# Mutating a minibinder against a bacterial tetratricopeptide repeat protein

The target is a bacterial tetratricopeptide repeat protein.

Target sequence: MKATTLNQVVAITFMAIYGHGNLVLASEPNSLDESIHALQAEWARIYYQIPDHELQEDAVDILADQAHVLTAEFPNRAETLIWEGIILSTSASINGGISALGKVKKARSLFEAALEIDDQALQGSAYTSLGSLYYQVPGWPIAFGDNDKAEKLLKKALTINPTGIDPNYFYGDFLVEEGRTDEARSHFQKALSAPDRPGRSLADKGRRQEIKAALEELD

Starting binder sequence: MPSESEARRLLRRALRDPRRYRFERADAPYYVVYDDDGDLYVYRLPDGADPSDADNYDFVEYFPFRLKI

Folding the sequences together gives this model.
Amino acid sequence: MKATTLNQVVAITFMAIYGHGNLVLASEPNSLDESIHALQAEWARIYYQIPDHELQEDAVDILADQAHVLTAEFPNRAETLIWEGIILSTSASINGGISALGKVKKARSLFEAALEIDDQALQGSAYTSLGSLYYQVPGWPIAFGDNDKAEKLLKKALTINPTGIDPNYFYGDFLVEEGRTDEARSHFQKALSAPDRPGRSLADKGRRQEIKAALEELD
Amino acid sequence: MPSESEARRLLRRALRDPRRYRFERADAPYYVVYDDDGDLYVYRLPDGADPSDADNYDFVEYFPFRLKI
């Protein structure tokens, strides 16, 4: 019920078109914003609500294919590139294995392309997403990890979105990795105070739980 | 950090079943194996050494490949 259920959730607008013995139902394509919201909602369901790891693996791979189709439908929009990159990064983490390095390299390329098109898109989230890859993937000679680049990108995200939940959470998590615990606590507290993101209540709830756990670890 | 003996045991399993443990050559002379948890192990094979013999590899690095998204 995997791909069919997602398609049914994305869009239903129809008009009756007469034909031989059956009504032909036509639906209008989703706008970019509707399509991004659908990716975001399904991503949050996969990331925070699927308990079975094999089902989670299958679901994220299906979502990655759908995000890639969406990028092809909107070829010069930073928003689709950002969300395809996020979903590929999620697939790398959930599935692991040999393909994980290829997926994060592709995600980096997608985030870089998004920054070239519109570095302000989605409240600067390409900076957060790319910065988070730089401190979490292996460095040379295995991959491209680089903590100096990570900090520059994460700080840029905070310049664009200083009160956002994710730019504060990921900069806080980077600071933990660096051993800068007092600064990390400050950013985690800012993340908990972040305004709700409209239409993203599941993701906000899950992230707030992660932030609370991170603060507890620091105590 | 896994011990050198733990890393060599994983490498021996990966050489016997490279698809299961996803044994692959990275940038020369480095090789990678993923364990069952998705953690990345990095080995180096000295020039001219027999690649089928796990004892010829040096264990170099370990990455707990877990991404927060």
């Amino acid at each position: 019920m995997k791909a069919t259920t997602l398609n049914q959730v994305v869009a239903i607008t129809f008009m009756a078109i007469y034909g031989h013995g059956n009504l032909v139902l036509a639906s209008e394509p989703n706008s970019l914003d509707e399509s991004i919201h659908a990716l975001q909602a399904e991503w949050a369901r996969i990331y925070y609500q699927i308990p079975d790891h094999e089902l989670q693996e299958d679901a994220v791979d299906i979502l990655a294919d759908q995000a890639h189709v969406l990028t092809a439908e909107f070829p010069n929009r930073a928003e689709t590139l950002i969300w395809e990159g996020i979903i590929l990064s999620t697939s790398a983490s959930i599935n692991g294995g040999i393909s994980a390095l290829g997926k994060v390299k592709k995600a980096r390329s997608l985030f870089e392309a998004a920054l070239e098109i519109d570095d302000q898109a989605l409240q600067g989230s390409a900076y957060t997403s790319l910065g988070s890859l730089y401190y979490q993937v292996p460095g040379w000679p295995i991959a491209f990890g680089d903590n100096d680049k990570a900090e520059k990108l994460l700080k840029k995200a905070l310049t664009i979105n200083p009160t956002g939940i994710d730019p504060n959470y990921f900069y806080g998590d980077f600071l933990v990795e660096e051993g800068r615990t007092d600064e990390a606590r400050s950013h985690f507290q800012k993340a908990l105070s972040a305004p709700d993101r409209p239409g993203r209540s599941l993701a906000d709830k899950g992230r707030r739980q992660e932030i609370k756990a991170a603060l507890e670890e620091l105590d | 950090m896994p011990s050198e003996s733990e890393a060599r045991r994983l490498l021996r399993r990966a050489l016997r079943d490279p698809r299961r443990y996803r044994f692959e050559r990275a940038d020369a002379p480095y090789y990678v194996v993923y364990d069952d948890d998705g953690d990345l192990y990095v080995y180096r094979l000295p020039d001219g050494a027999d690649p089928s013999d796990a004892d010829n590899y040096d264990f170099v690095e370990y990455f707990p490949f877990r991404l927060k998204i």

All structures and binding changes described here are computed predictions, not measurements.

## 1. Y34H

The predicted affinity of the Y34H mutant, set against the starting binder, comes out even. On the binder's second strand, Y34 rests against G97 and I98 in a target loop. Histidine keeps only the I98 contact, so a smaller aromatic ring appears to be enough here. The starting binder remains the working design.

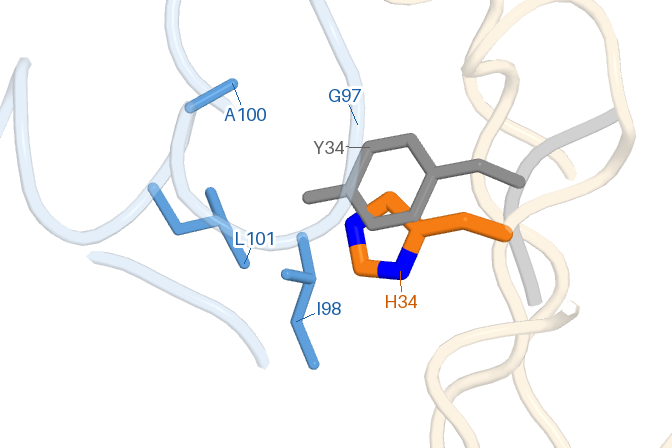
Y34H, with the old side chain in gray, the new one in orange, and target residues G97, I98, A100 and L101 in blue. Only one of the repeated predictions is pictured each time, with dashes for its possible hydrogen bonds; a bond that most other predictions lack is treated as absent in the text.

## 2. L67P

What L67P produces is weaker predicted binding. In the binder's C-terminal tail, L67 lies against target S93 and Q136, and its backbone hydrogen-bonds to S93. The mutant cannot be placed reliably on the target, so any explanation is an inference. Proline lacks an amide hydrogen and restricts the backbone, which may disrupt a tail that binds partly through its main chain. L67 stays.

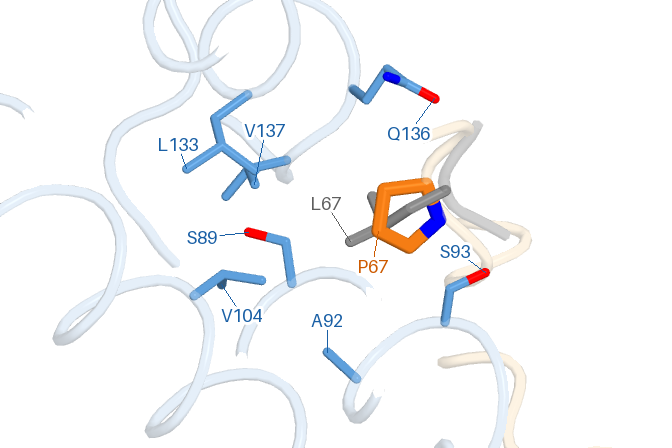
L67P among target residues including S89, A92, S93 and Q136.

## 3. I69F

After I69F, modelled binding remains comparable to that of the working design. I69, the binder's last residue, nestles against target W43, Y47, S89 and T90, while its backbone hydrogen-bonds to Y47 and R207. Phenylalanine preserves those bonds, but its ring meets target I86, S89, S129 and L133. One set of packing contacts seems to substitute for the other, and I69 is retained.

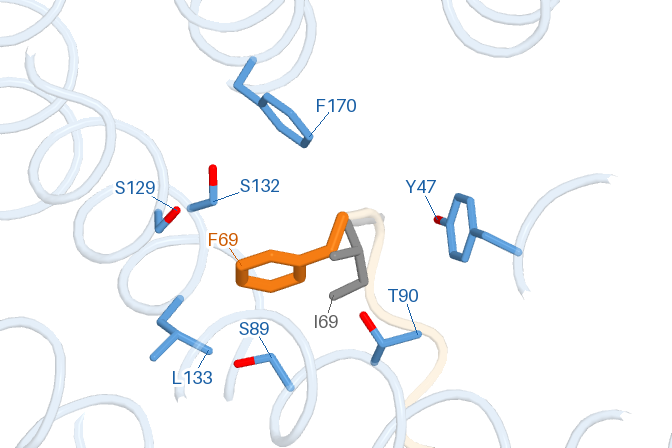
I69F with nearby target residues including Y47, S89, S129 and L133.

## 4. D27P/V32Y

The double mutant D27P/V32Y outperforms the working design in predicted binding. On the binder's first strand, D27 only grazes target P141, and proline makes no lasting contact. On the second strand, V32 brushes target I142, whereas the larger tyrosine reaches lightly to L101 and P141 as well.

Elsewhere, binder E61 gains contact with target I142, and binder F63 with target V137. Binder F65 gains a backbone hydrogen bond to target S93 while losing contact with P138. Proline may stiffen the binder and tyrosine may cover more hydrophobic surface, but neither mutation can be credited separately. Both enter the working design.

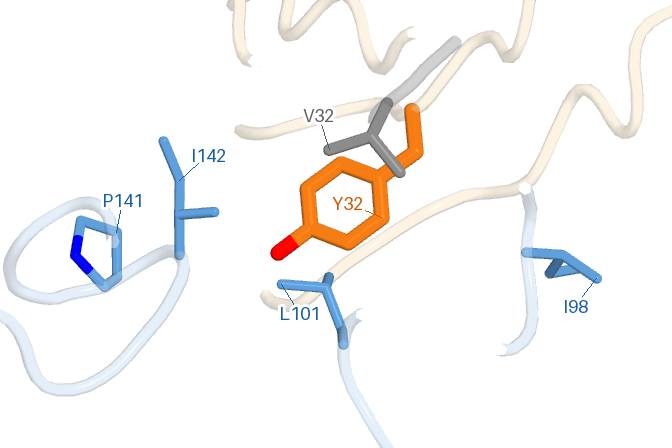
V32Y facing target I98, L101, P141 and I142.

## 5. I69F

Consider I69F again, now alongside P27 and Y32. Relative to the working design, predicted affinity is neither raised nor lowered. The backbone bonds to target Y47 and R207 persist. The ring gives up isoleucine's packing against target W43, Y47 and T90, keeps S89, and reaches I86, F111, S129 and L133. Touching different parts of a pocket need not mean fitting it better. The mutation is set aside.

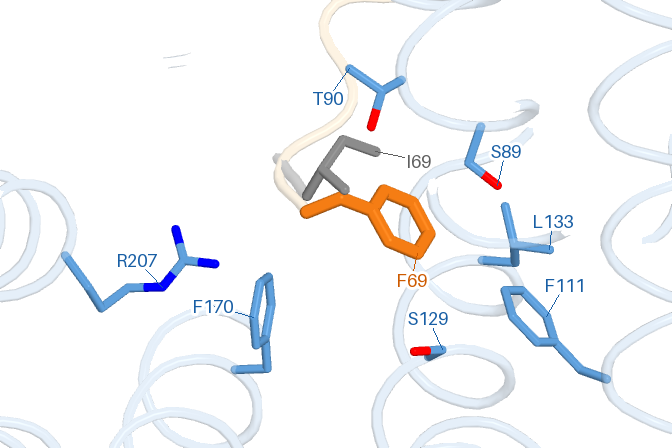
I69F surrounded by target residues including S89, F111, L133 and R207.

## 6. Y32K/I69F

If the binder is given Y32K/I69F, it is expected to bind no differently from the working design. Lysine replaces tyrosine's light contacts with packing against target I142, presumably through its hydrocarbon stem, and F69 sits as before. Binder P27 picks up target P141, while binder E61 loses target I142.

Since I69F alone is predicted to be neutral, an aromatic ring at binder position 32 seems dispensable in this setting. Neither mutation is carried forward.

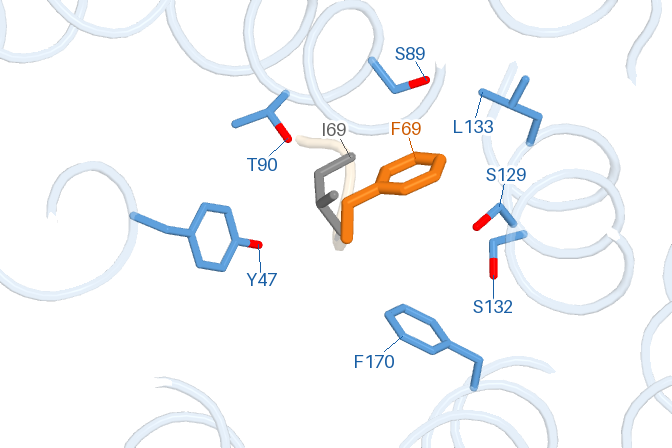
I69F in the Y32K/I69F mutant, near target Y47, S89, S129 and L133.

## 7. V42I/I69F

The computed affinity of V42I/I69F comes out behind that of the working design. On the binder's third strand, valine and isoleucine at position 42 both touch target I142, and F69 repeats its earlier contacts. However, binder E61 loses target I142, and binder F65 loses target G96.

Because I69F alone makes no predicted difference on this background, suspicion falls on V42I or on the combination. The extra carbon may crowd the packing around target I142. Both mutations are dropped.

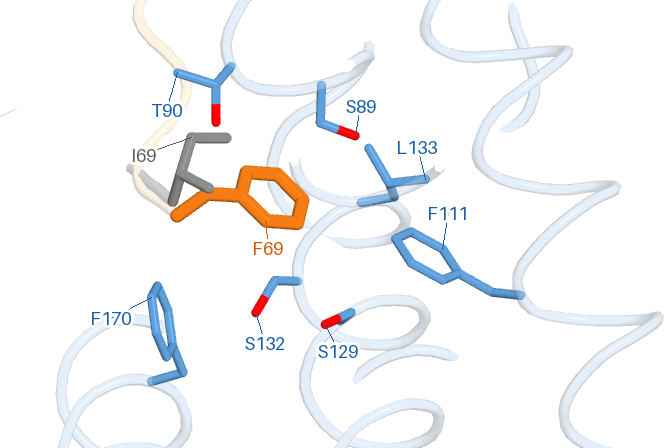
I69F in the V42I/I69F mutant, near target S89, F111, S129 and L133.

## 8. I69S

What I69S produces is weaker modelled binding. Serine keeps the backbone bonds to target Y47 and R207, still touches Y47, and adds a hydrogen bond to T90. It loses isoleucine's packing against target W43, S89 and T90. Given that phenylalanine is tolerated, the pocket appears to need nonpolar bulk, for which a new hydrogen bond is poor compensation. I69 stays.

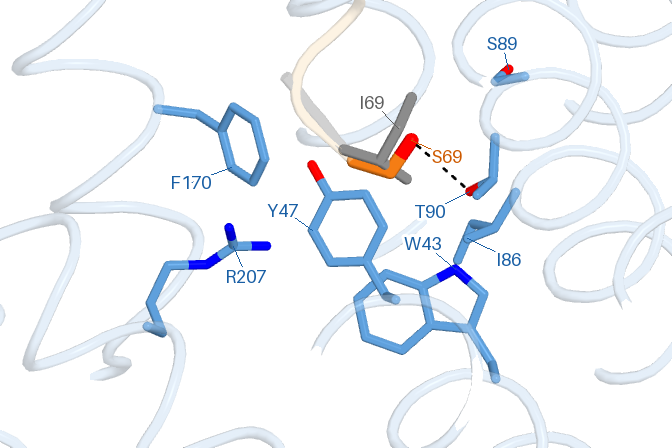
I69S among target residues including W43, Y47, T90 and R207.

## 9. F63L

After F63L, predicted binding deteriorates sharply. F63, on the binder's fourth strand, lies against V137 and P138 in a target loop. No dependable bound structure emerges for the mutant, so its contacts are unknown. Aromatic rings often stack well on proline, and leucine, although hydrophobic, may lack the broad, flat face this surface needs. The working design keeps F63.

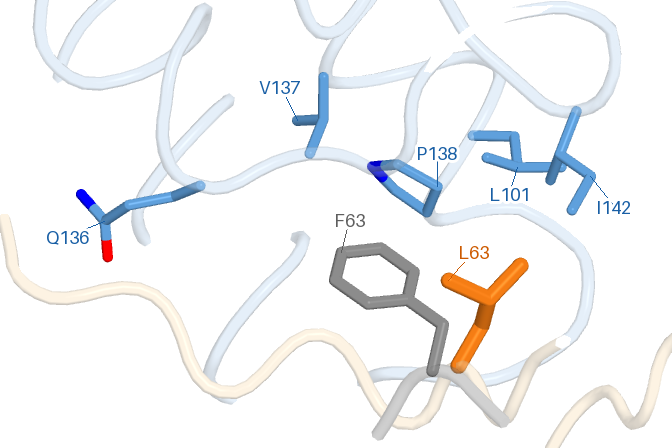
F63L beside target L101, Q136, V137, P138 and I142.

## 10. K68T

In predicted binding, K68T underperforms the working design by a wide margin. In the binder's tail, K68 lies against target D173 and forms a salt bridge with it, while its backbone hydrogen-bonds to target Q136. The mutant's placement is uncertain. Short, uncharged threonine cannot supply the salt bridge, and its branching near the backbone might also disturb the tail. K68 is retained.

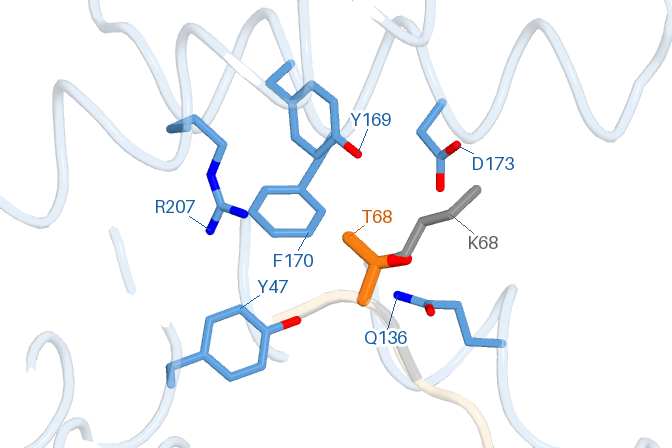
K68T with target residues including Q136, Y169, F170 and D173.

## 11. R22G

Consider R22G. Relative to the working design, predicted affinity is greatly raised. R22, in a binder loop, leans on target I98, whereas glycine hardly reaches it. The contacts do not explain the gain. Glycine might permit a more favorable loop shape, or spare a charged side chain an awkward position beside a hydrophobic one. R22G joins the working design.

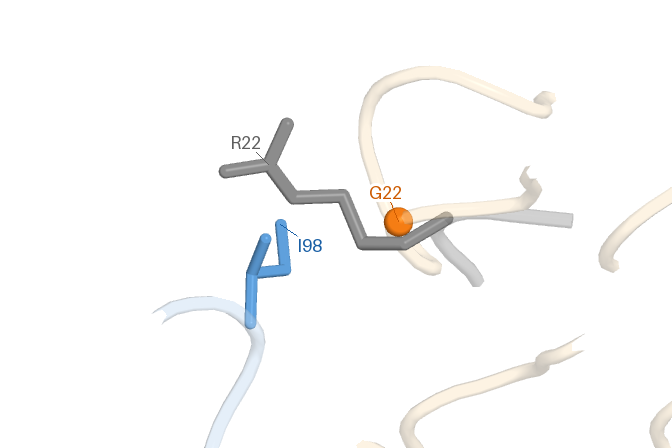
R22G next to target I98.

## 12. K68S

If the binder is given K68S, it is expected to bind the target less well. Serine preserves the backbone hydrogen bond to target Q136 but loses both the packing and the salt bridge with D173. As threonine is also unfavorable, the simplest inference is that this position needs lysine's reach and positive charge. The mutation is rejected.

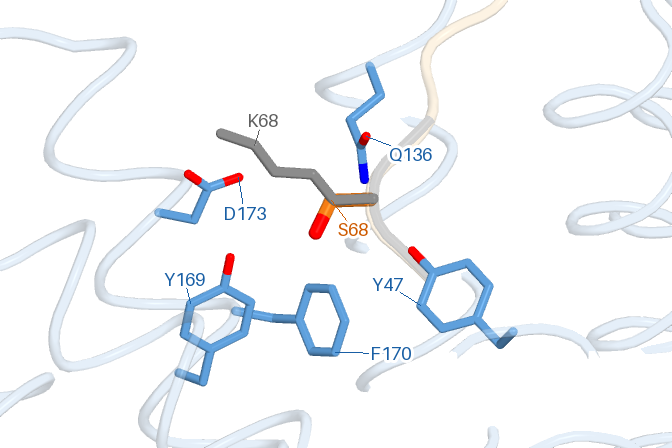
K68S near target Y47, Q136, Y169, F170 and D173.

## 13. P29G

The predicted affinity of the P29G mutant, set against the working design, comes out ahead. Neither residue at this binder loop position makes sustained contact with the target, but the neighbors gain some. Binder A28 now meets target W140 and P141, and binder Y32 hydrogen-bonds to the backbone of target I142. Replacing rigid proline with flexible glycine plausibly lets the loop settle against the target. P29G is carried forward.

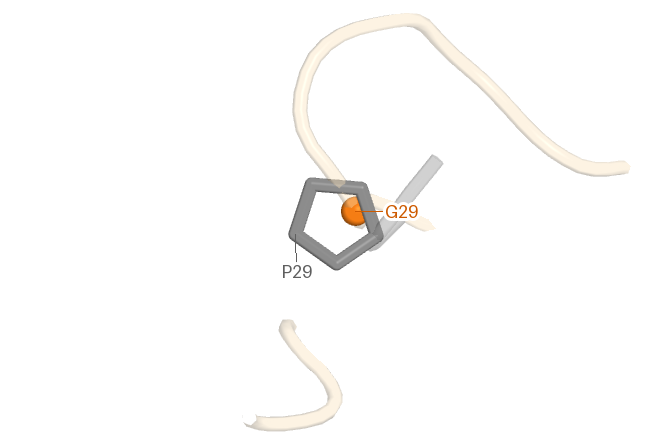
P29G, with no target residue close enough to be drawn.

## 14. L40V

What L40V produces is much weaker predicted binding. L40, on the binder's third strand, reaches target L101, while the shorter valine has no persistent target contact. Binder F65 gains target V104, but binder A28 loses target P141. Also gone are the hydrogen bonds from binder Y32 to the backbone of target I142 and between the backbones of binder G38 and target G97. Leucine's length may therefore help seat the binder against both target loops. L40 stays.

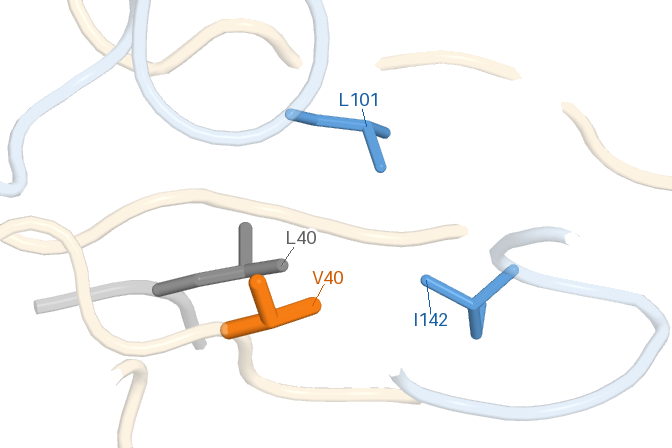
L40V opposite target L101 and I142.

## 15. F65W

After F65W, computed binding remains comparable to that of the working design. At this tail position, both residues form a backbone hydrogen bond to target S93 and touch G96, A100 and L101. Tryptophan also reaches target V104, but binder L40 loses target L101 and binder F63 loses target V137. The larger ring seems to gain at its neighbors' expense, and F65 is kept.

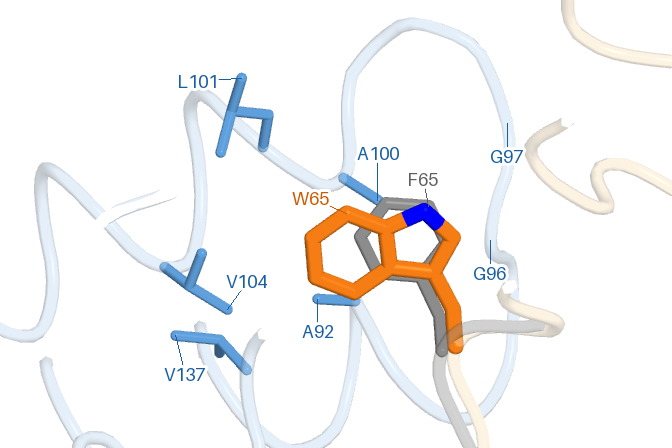
F65W among target residues including G96, A100, L101 and V104.

## 16. F63R

The F63R mutant falls far short of the working design in predicted binding. F63 at this stage covers target Q136, V137 and P138. Arginine finds no stable contact, and the binder shifts on the target. Binder Y34 picks up target P138 and I142, and binder D37 meets target G97, but binder A28 and Y30 lose their contacts with the target's W140–P141 segment. A flexible, charged side chain appears ill suited to this largely nonpolar patch. Together with F63L, this points to a need for the ring, which stays.

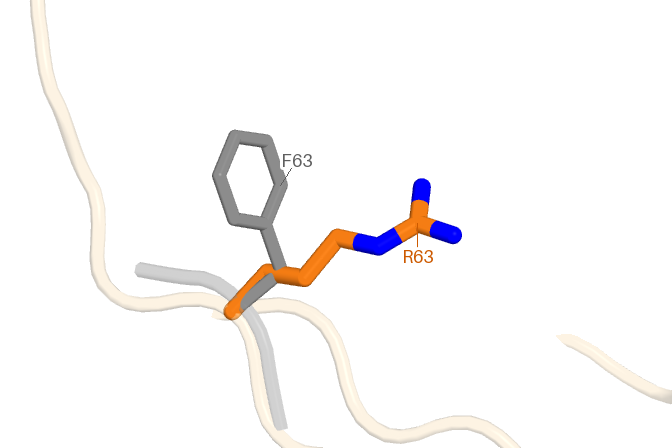
F63R, with the previous binder laid onto the new pose and no target residue close enough to be drawn.

## 17. E61F

Consider E61F. Relative to the working design, modelled affinity is lowered. On the binder's fourth strand, E61 touches target I142, and phenylalanine adds P138. However, binder A28 loses target W140 and P141, and binder Y32 loses its hydrogen bond to the backbone of target I142. The bulky ring may keep this target loop from its other partners. E61 is retained.

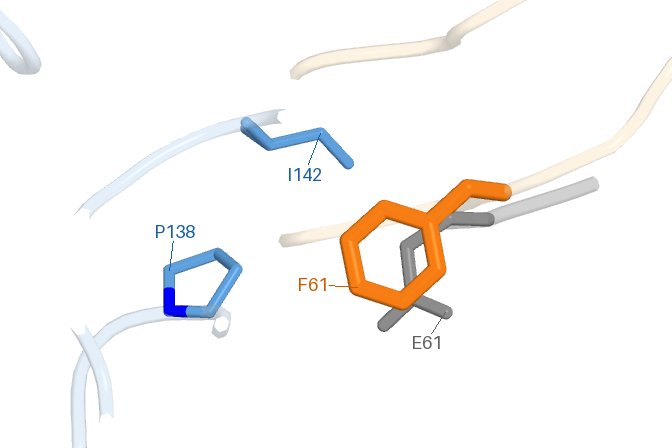
E61F beside target P138 and I142.

## The best design and what the target wants

The best design overall carries R22G/D27P/P29G/V32Y. It is predicted to bind far better than the starting binder, and its interface is modelled with confidence.

Final binder sequence: MPSESEARRLLRRALRDPRRYGFERAPAGYYYVYDDDGDLYVYRLPDGADPSDADNYDFVEYFPFRLKI

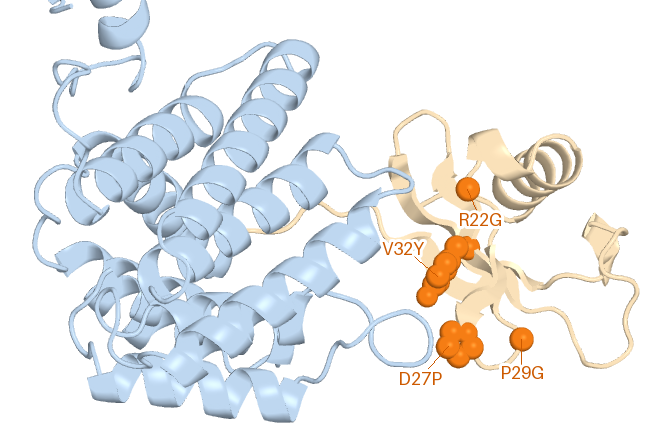
The final complex, with the target in pale blue, the binder in pale orange, and side chains that differ from the start as orange spheres.

The predictions favor a binder tail whose backbone hydrogen-bonds to target S93, Q136, Y47 and R207. Along that tail, they support phenylalanine or tryptophan at 65, leucine over proline at 67, lysine at 68 to pair with target D173, and a bulky nonpolar residue, isoleucine or phenylalanine, at 69.

On the binder's strands, they favor phenylalanine at 63 against target V137 and P138, leucine at 40 against target L101, and probably valine at 42 against target I142. Binder positions 32 and 34 appear more tolerant. In the binder's loops, glycine is preferred at 22 and 29, despite making little or no contact itself.

The predictions argue against short polar residues at binder positions 68 and 69, leucine or arginine at 63, a shorter side chain at 40, and a bulky ring at 61. Throughout, they suggest judging a mutation by its effect on the whole interface, since a contact gained at one position can cost others nearby.